The target is a dynein light chain from Bdelloidea, possibly a single domain of the full protein. The site spans one side of a helix, several strands and the neighboring loops, and mixes aromatic, aliphatic and charged side chains.

Target sequence: MARWEVQHQYSGITDVMKTNILSTISTTIDLYGSSEMFKIADNVRSWLDDTYGKHWSLIIFEVGKCGIGATHFESKYFAVKETKLGWCIDMWKQT

The starting design is a 90-residue helical minibinder: SKEELEEDLKELLEELKELLEELKELAEEKEEEGDEEKAKKAKHDVGIVQKIIMFVESAGNPSEENLKLLKGFVQRQISIEKEEIKKIKQ

Modelled complex:
Amino acid sequence: MARWEVQHQYSGITDVMKTNILSTISTTIDLYGSSEMFKIADNVRSWLDDTYGKHWSLIIFEVGKCGIGATHFESKYFAVKETKLGWCIDMWKQT
Amino acid sequence: SKEELEEDLKELLEELKELLEELKELAEEKEEEGDEEKAKKAKHDVGIVQKIIMFVESAGNPSEENLKLLKGFVQRQISIEKEEIKKIKQ
Repeated sequence: MARWEVQHQYSGITDVMKTNILSTISTTIDLYGSSEMFKIADNVRSWLDDTYGKHWSLIIFEVGKCGIGATHFESKYFAVKETKLGWCIDMWKQT
Repeated sequence: SKEELEEDLKELLEELKELLEELKELAEEKEEEGDEEKAKKAKHDVGIVQKIIMFVESAGNPSEENLKLLKGFVQRQISIEKEEIKKIKQ
């Protein structure tokens, strides 16, 4: 079973960006532990700002706790499911 | 304290809801003026703020430490949206 299931990858998120983002999320989860969902979110968000320019927002939520709205973002939107933890991770550049 | 953070977050959530209504009104105003670029930007920000409100309301009962992080996140989002509203009104 693949750890990551990409839900949305808009055109402004390149495959290189996808690889880097997933690697960073994985490393950050390993660093803080899965009990620190909010710290992980803030650290990955900060890394996005530093790497791809400001201003990024990122939320982590458990699958089944909140609905994922059909919101149309600009080209820099990436949504992925972490299948082992049951997390949905949404990120976007707010410009 | 946890109770103070919860009240602060509630106040910030109400501020987000006020910004949401302001953005909706701004989107309509710019559309009526024929400013398609600014109308599109305001509509996009409506979607972002709606998603953040839903996320905050779905957070359950976070720990005190997580409330601090959530409060900081919402404060940052409010600051960003206030700046975007100024740009749209220019």

None of these binders has been made or assayed, and all structures and outcomes are computed.

## Step 1: D45L

D45L puts leucine in place of an aspartate in binder helix 2. The starting design has no reliable placement on the target, so D45 has no assignable contacts. The variant's interface is predicted to bind worse. It also lacks a defined pose, leaving the loss unexplained.

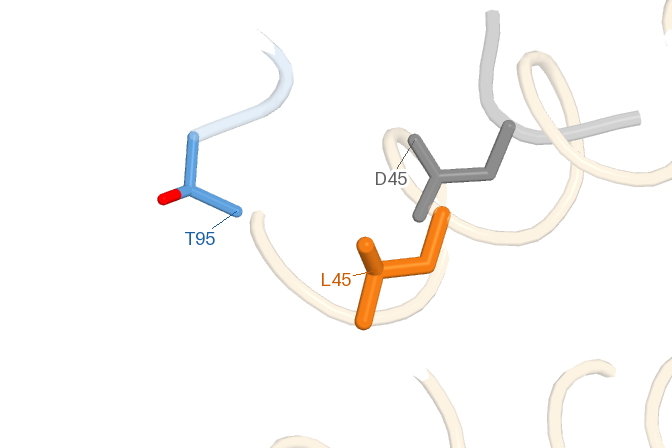
D45L near target T95, with the old side chain gray, the new one orange and target residues blue. These views use one predicted model apiece and draw its polar contacts as dashes; a bond that most other predictions lack is treated as absent in the text.

## Step 2: R76S

R76S shortens an arginine in binder helix 3 whose partners are likewise unknown. In the model, the mutant looks like a step backward. Its placement remains uncertain, and the starting design stays the current lead.

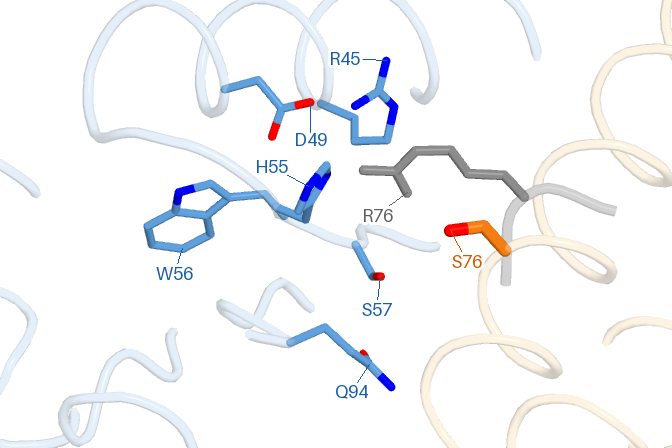
R76S beside target R45, D49, H55 and W56.

## Step 3: E84D

E84D trims one methylene from a helix 3 glutamate that has no assignable contacts. The computed verdict is strongly beneficial, and the variant becomes the current lead. The binder now adopts a defined pose, although D84 only grazes target Q94, too little to explain the gain.

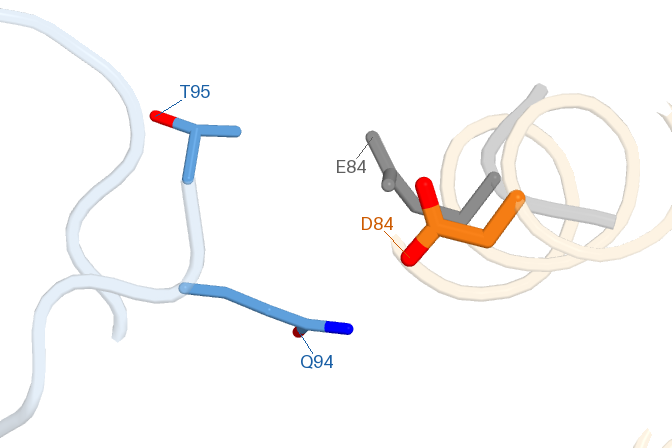
E84D near target Q94 and T95.

## Step 4: L69E

Binder L69, in helix 3, rests against target F38, K39 and D42. With L69E, much predicted affinity is lost. The glutamate still reaches F38 but lies close to D42, so charge repulsion probably compounds the loss of a hydrophobic surface.

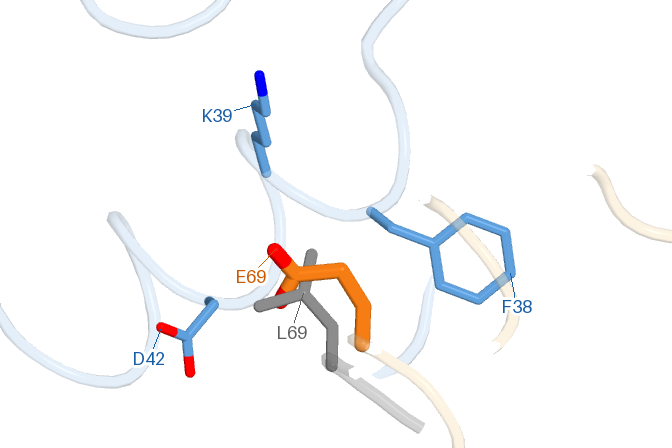
L69E with target F38, K39 and D42.

## Step 5: K51E

Binder K51, in helix 2, lies against target I59, F73 and W92, forms a salt bridge with D90 and hydrogen-bonds to the I68 backbone. K51E gives a large predicted loss relative to the current lead. No dependable pose remains, plausibly because an acid would repel D90 and cannot donate that hydrogen bond.

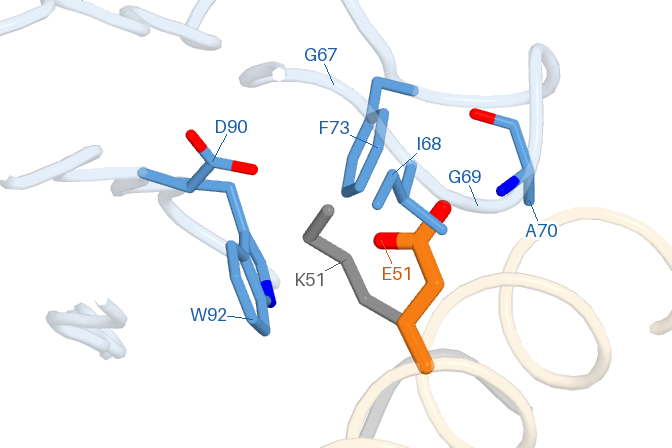
K51E, laid onto the earlier design's pose, among target I68, F73, D90 and W92.

## Step 6: R76A

In the current lead, binder R76 pairs with target D49, contacts H55 and hydrogen-bonds to the W56 backbone, despite the positive R45 nearby. The R76A interface is predicted to bind far worse. The binder loses its defined position, suggesting that the arginine's contacts outweigh any repulsion.

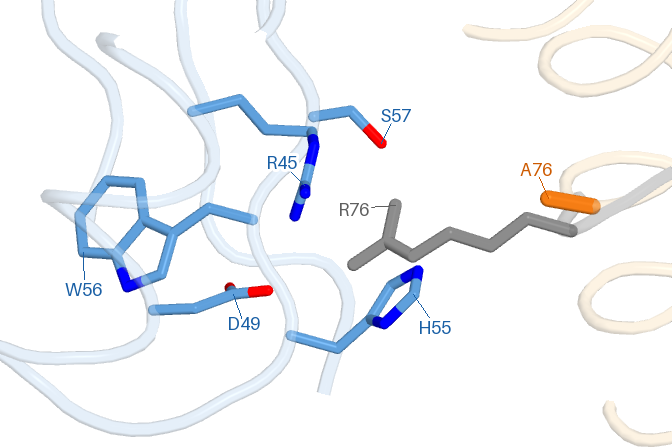
R76A with target R45, D49, H55 and W56.

## Step 7: F55Q

F55Q replaces a helix 2 phenylalanine that sits against target F38 and I59. The modelled mutant looks like a major setback. Its pose is unresolved, probably because a polar amide is a poor partner for this hydrophobic patch.

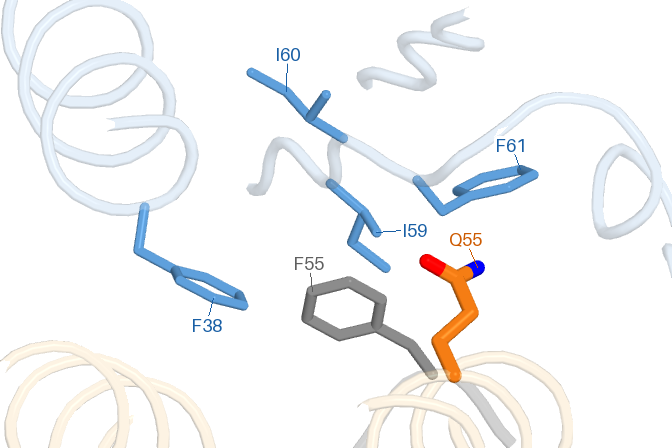
F55Q near target F38, I59 and F61.

## Step 8: H44N

H44N exchanges a helix 2 histidine that leans on target F73 and E74. The predicted verdict is highly beneficial, and the swap joins E84D in the current lead. N44 only brushes target T71 and H72. Binder K41 loses its hydrogen bond to the target Q94 backbone, and binder R76 leaves target D49 and H55. A smaller residue may let the binder settle differently, but the contacts do not account for the improvement.

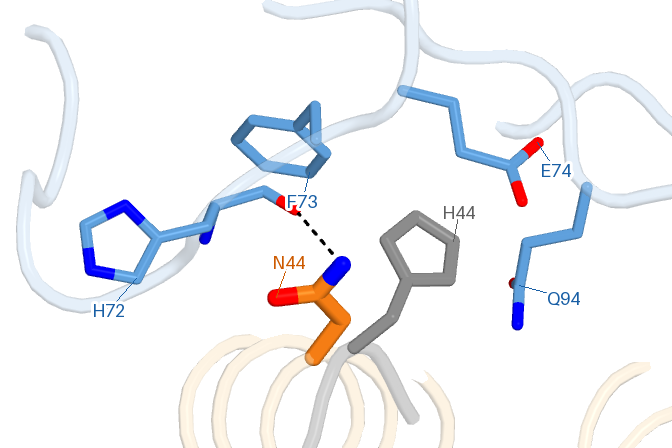
H44N beside target H72, F73 and E74.

## Step 9: I80A

Binder I80, in helix 3, contacts target H55 and Q94. As a result of I80A, computed affinity falls sharply. Alanine scarcely reaches Q94, and a new hydrogen bond from binder Q77 to target S57 apparently cannot compensate for the missing bulk.

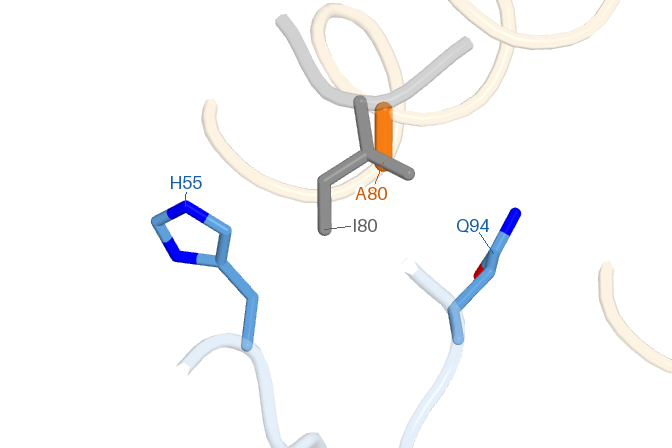
I80A with target H55 and Q94.

## Step 10: R76K

Binder R76 now lies against the like-charged target R45, and R76K retains its positive charge. Predicted binding ends far below that of the current lead. The variant has no reliable pose. Since serine and alanine also fare worse, arginine's reach or flat guanidinium group may matter beyond charge alone.

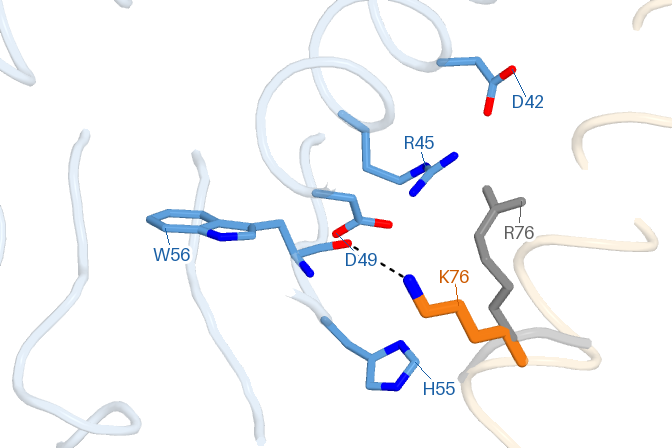
R76K near target D42, R45 and D49.

## Step 11: D45A

Binder D45 now hydrogen-bonds to target Q94. For D45A, the interface is expected to bind much worse. The placement becomes uncertain, which, together with the leucine result, suggests that this position needs a polar group.

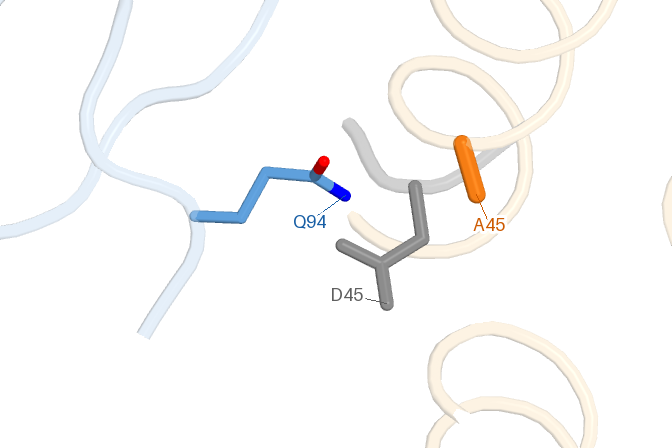
D45A beside target Q94.

## Step 12: N66D

N66D adds a negative charge at a helix 3 position that touches target F38. The mutant looks like an improvement in the model and is carried forward. D66 keeps the F38 contact but sits near the acidic target E36, so local chemistry does not explain the gain. It may come from helix 2, where binder N44 now hydrogen-bonds to target E74, and binder K43 and I48 meet target F73 and H72, respectively.

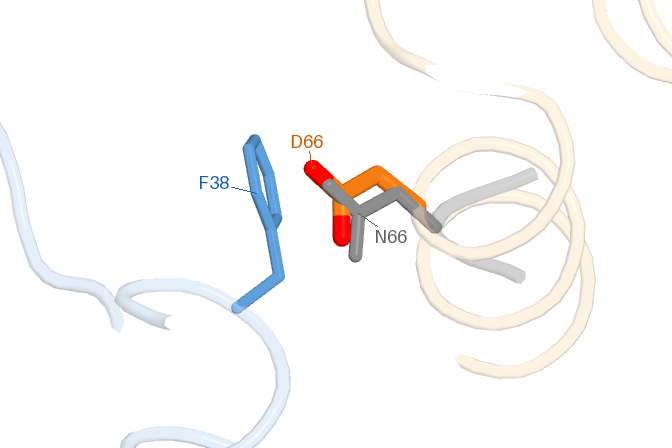
N66D against target F38.

## Step 13: K51Q

Binder K51 now runs along target I59, G69, A70 and W92, hydrogen-bonds to H72 and still pairs with D90. The computed verdict on K51Q is severely detrimental. Glutamine touches only I59 and I68, and binder K41 and N44 lose their bonds to target E74. As with glutamate, the likely deficit is a long, positive side chain that reaches D90.

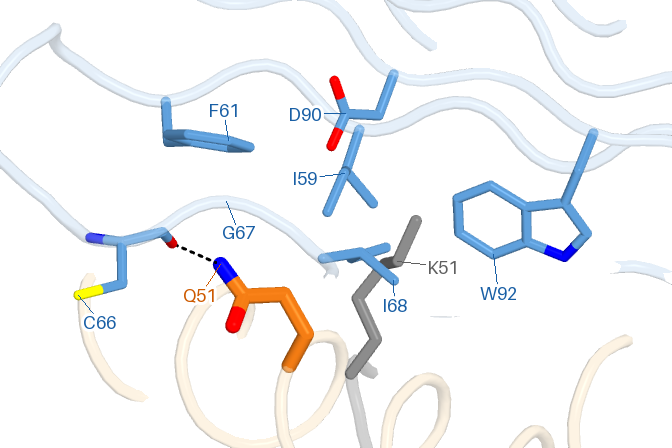
K51Q with target I59, I68, D90 and W92.

## Step 14: N44Y

Binder N44 contacts target F73 and E74, hydrogen-bonding to the backbone of the first and to the second. With N44Y, predicted affinity drops steeply. Tyrosine lies against H72 and E74 without those bonds, and binder K41 loses its salt bridge to target E74. Like the earlier histidine, the ring may be too bulky here.

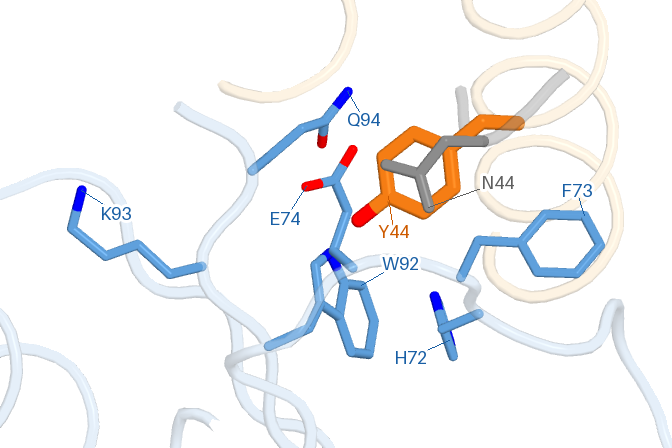
N44Y near target H72, F73 and E74.

## Step 15: F73H

The binder's own F73, in helix 3, rests on target I59. For F73H, the prediction is a heavy loss relative to the current lead. Histidine makes only glancing contact with target S57, L58 and I59, and binder S58 loses its backbone hydrogen bond to target K65. A smaller, more polar ring probably covers this strand poorly.

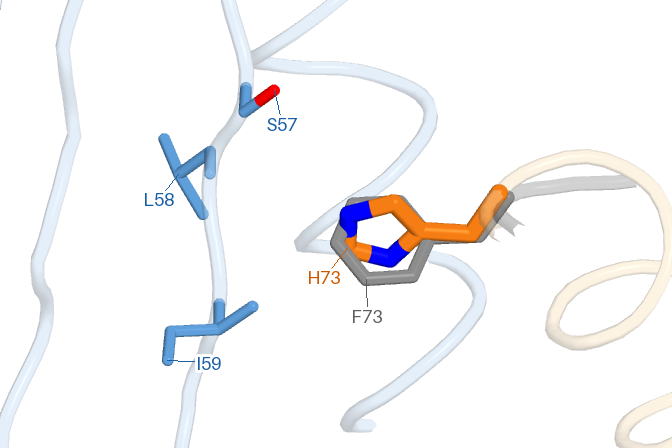
Binder F73H over target S57, L58 and I59.

## Step 16: K43Q

Binder K43, in helix 2, touches target F73. The K43Q interface is predicted to bind about the same, and the current lead is kept. Glutamine preserves the contact, which suggests that it does not depend on charge.

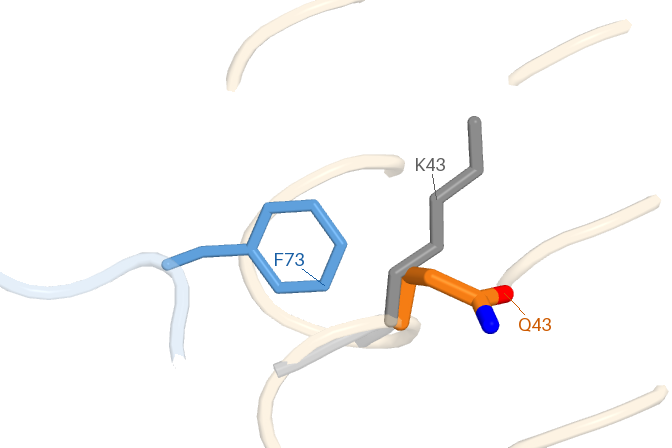
K43Q beside target F73.

## Step 17: N44S

N44S shortens the binder asparagine that hydrogen-bonds to target E74 and the F73 backbone. The modelled mutant looks like a step backward. Serine bonds to the backbone of target T71 and F73 but no longer to E74. Small size alone thus seems insufficient, and asparagine may best balance compactness with reach.

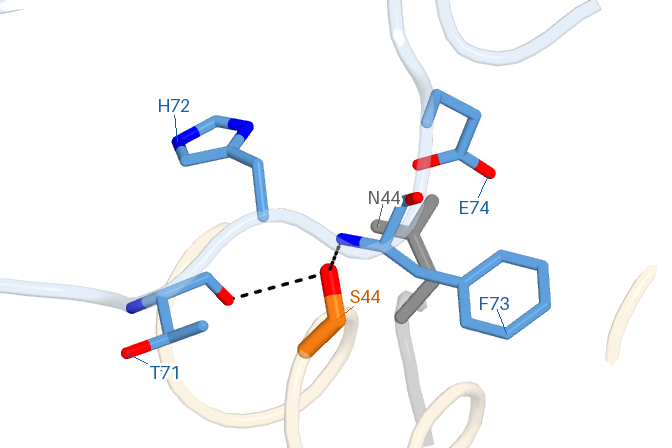
N44S with target T71, H72, F73 and E74.

## Step 18: D66I

Binder D66 contacts target F38 and lies near the like-charged E36. The predicted verdict on D66I is strongly detrimental. Isoleucine removes the charge and touches target F38 and K39, yet binder K43 and N44 lose contact with target F73 and E74. The added hydrophobic contact may shift the binder at the expense of helix 2.

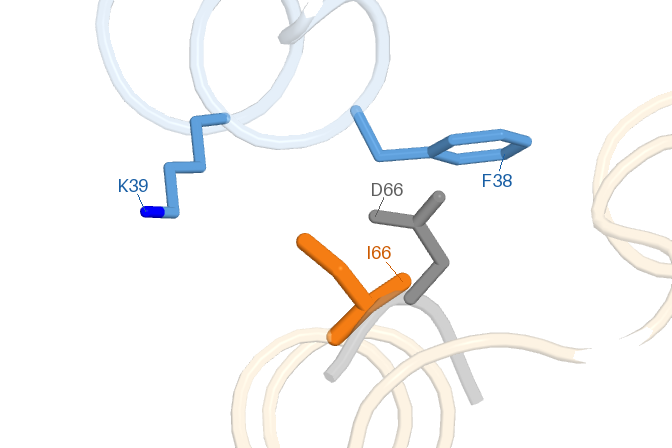
D66I against target F38 and K39.

## Step 19: F55A

F55A removes the binder ring that lies on target F38 and I59. As a result, a large share of predicted affinity is lost. Alanine holds no persistent contact, and binder K43, N44 and K51 each lose a partner. With the glutamine result, this points to a need for hydrophobic bulk.

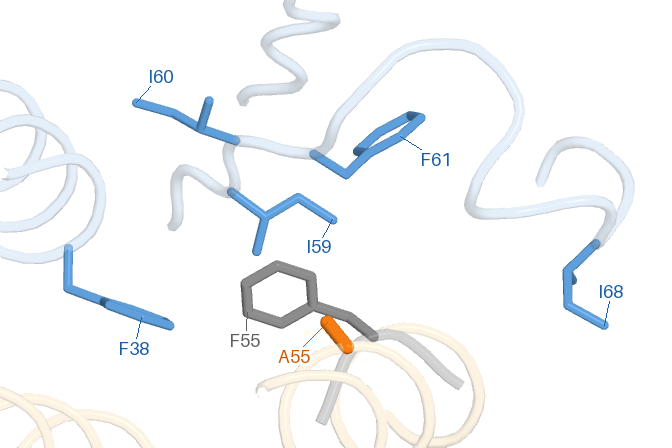
F55A near target F38, I59 and I68.

## What the target favors

The best design is E84D+H44N+N66D. It is predicted to bind far better than the starting design, with a confidently modelled interface.

Final sequence: SKEELEEDLKELLEELKELLEELKELAEEKEEEGDEEKAKKAKNDVGIVQKIIMFVESAGNPSEEDLKLLKGFVQRQISIEKEDIKKIKQ

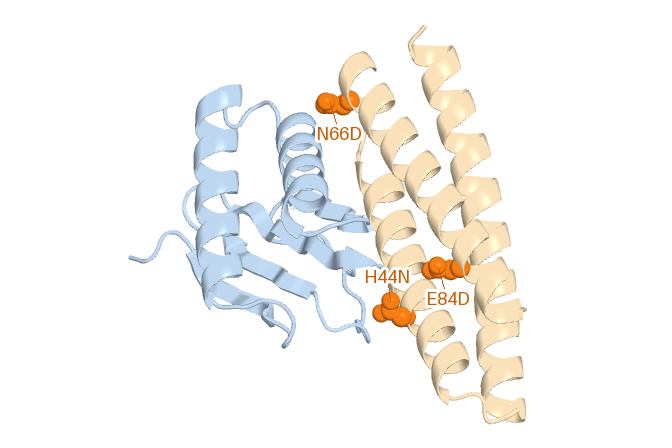
The final complex, with the target pale blue, the binder pale orange and side chains that differ from the start as orange spheres.

The predictions favor an interface carried by binder helices 2 and 3. Binder F55, L69 and F73 cover the hydrophobic patch around target F38 and I59, while binder I80 lies against target H55 and Q94. These positions suit large nonpolar side chains.

The polar preferences are specific. Binder position 51 favors lysine, which lies along target W92 and pairs with D90. Position 76 favors arginine, which in the final model forms a salt bridge with target D42. Position 45 favors aspartate facing target Q94, and position 44 favors asparagine bonding to target E74 and the F73 backbone. Aspartate is also preferred at binder positions 66 and 84, for reasons their own contacts do not reveal, whereas position 43 accepts lysine or glutamine.

The models argue against shrinking the hydrophobic anchors or making them polar, placing an acid next to target D42 or D90, putting a ring at binder position 44, and using nonpolar residues at binder positions 45 or 66.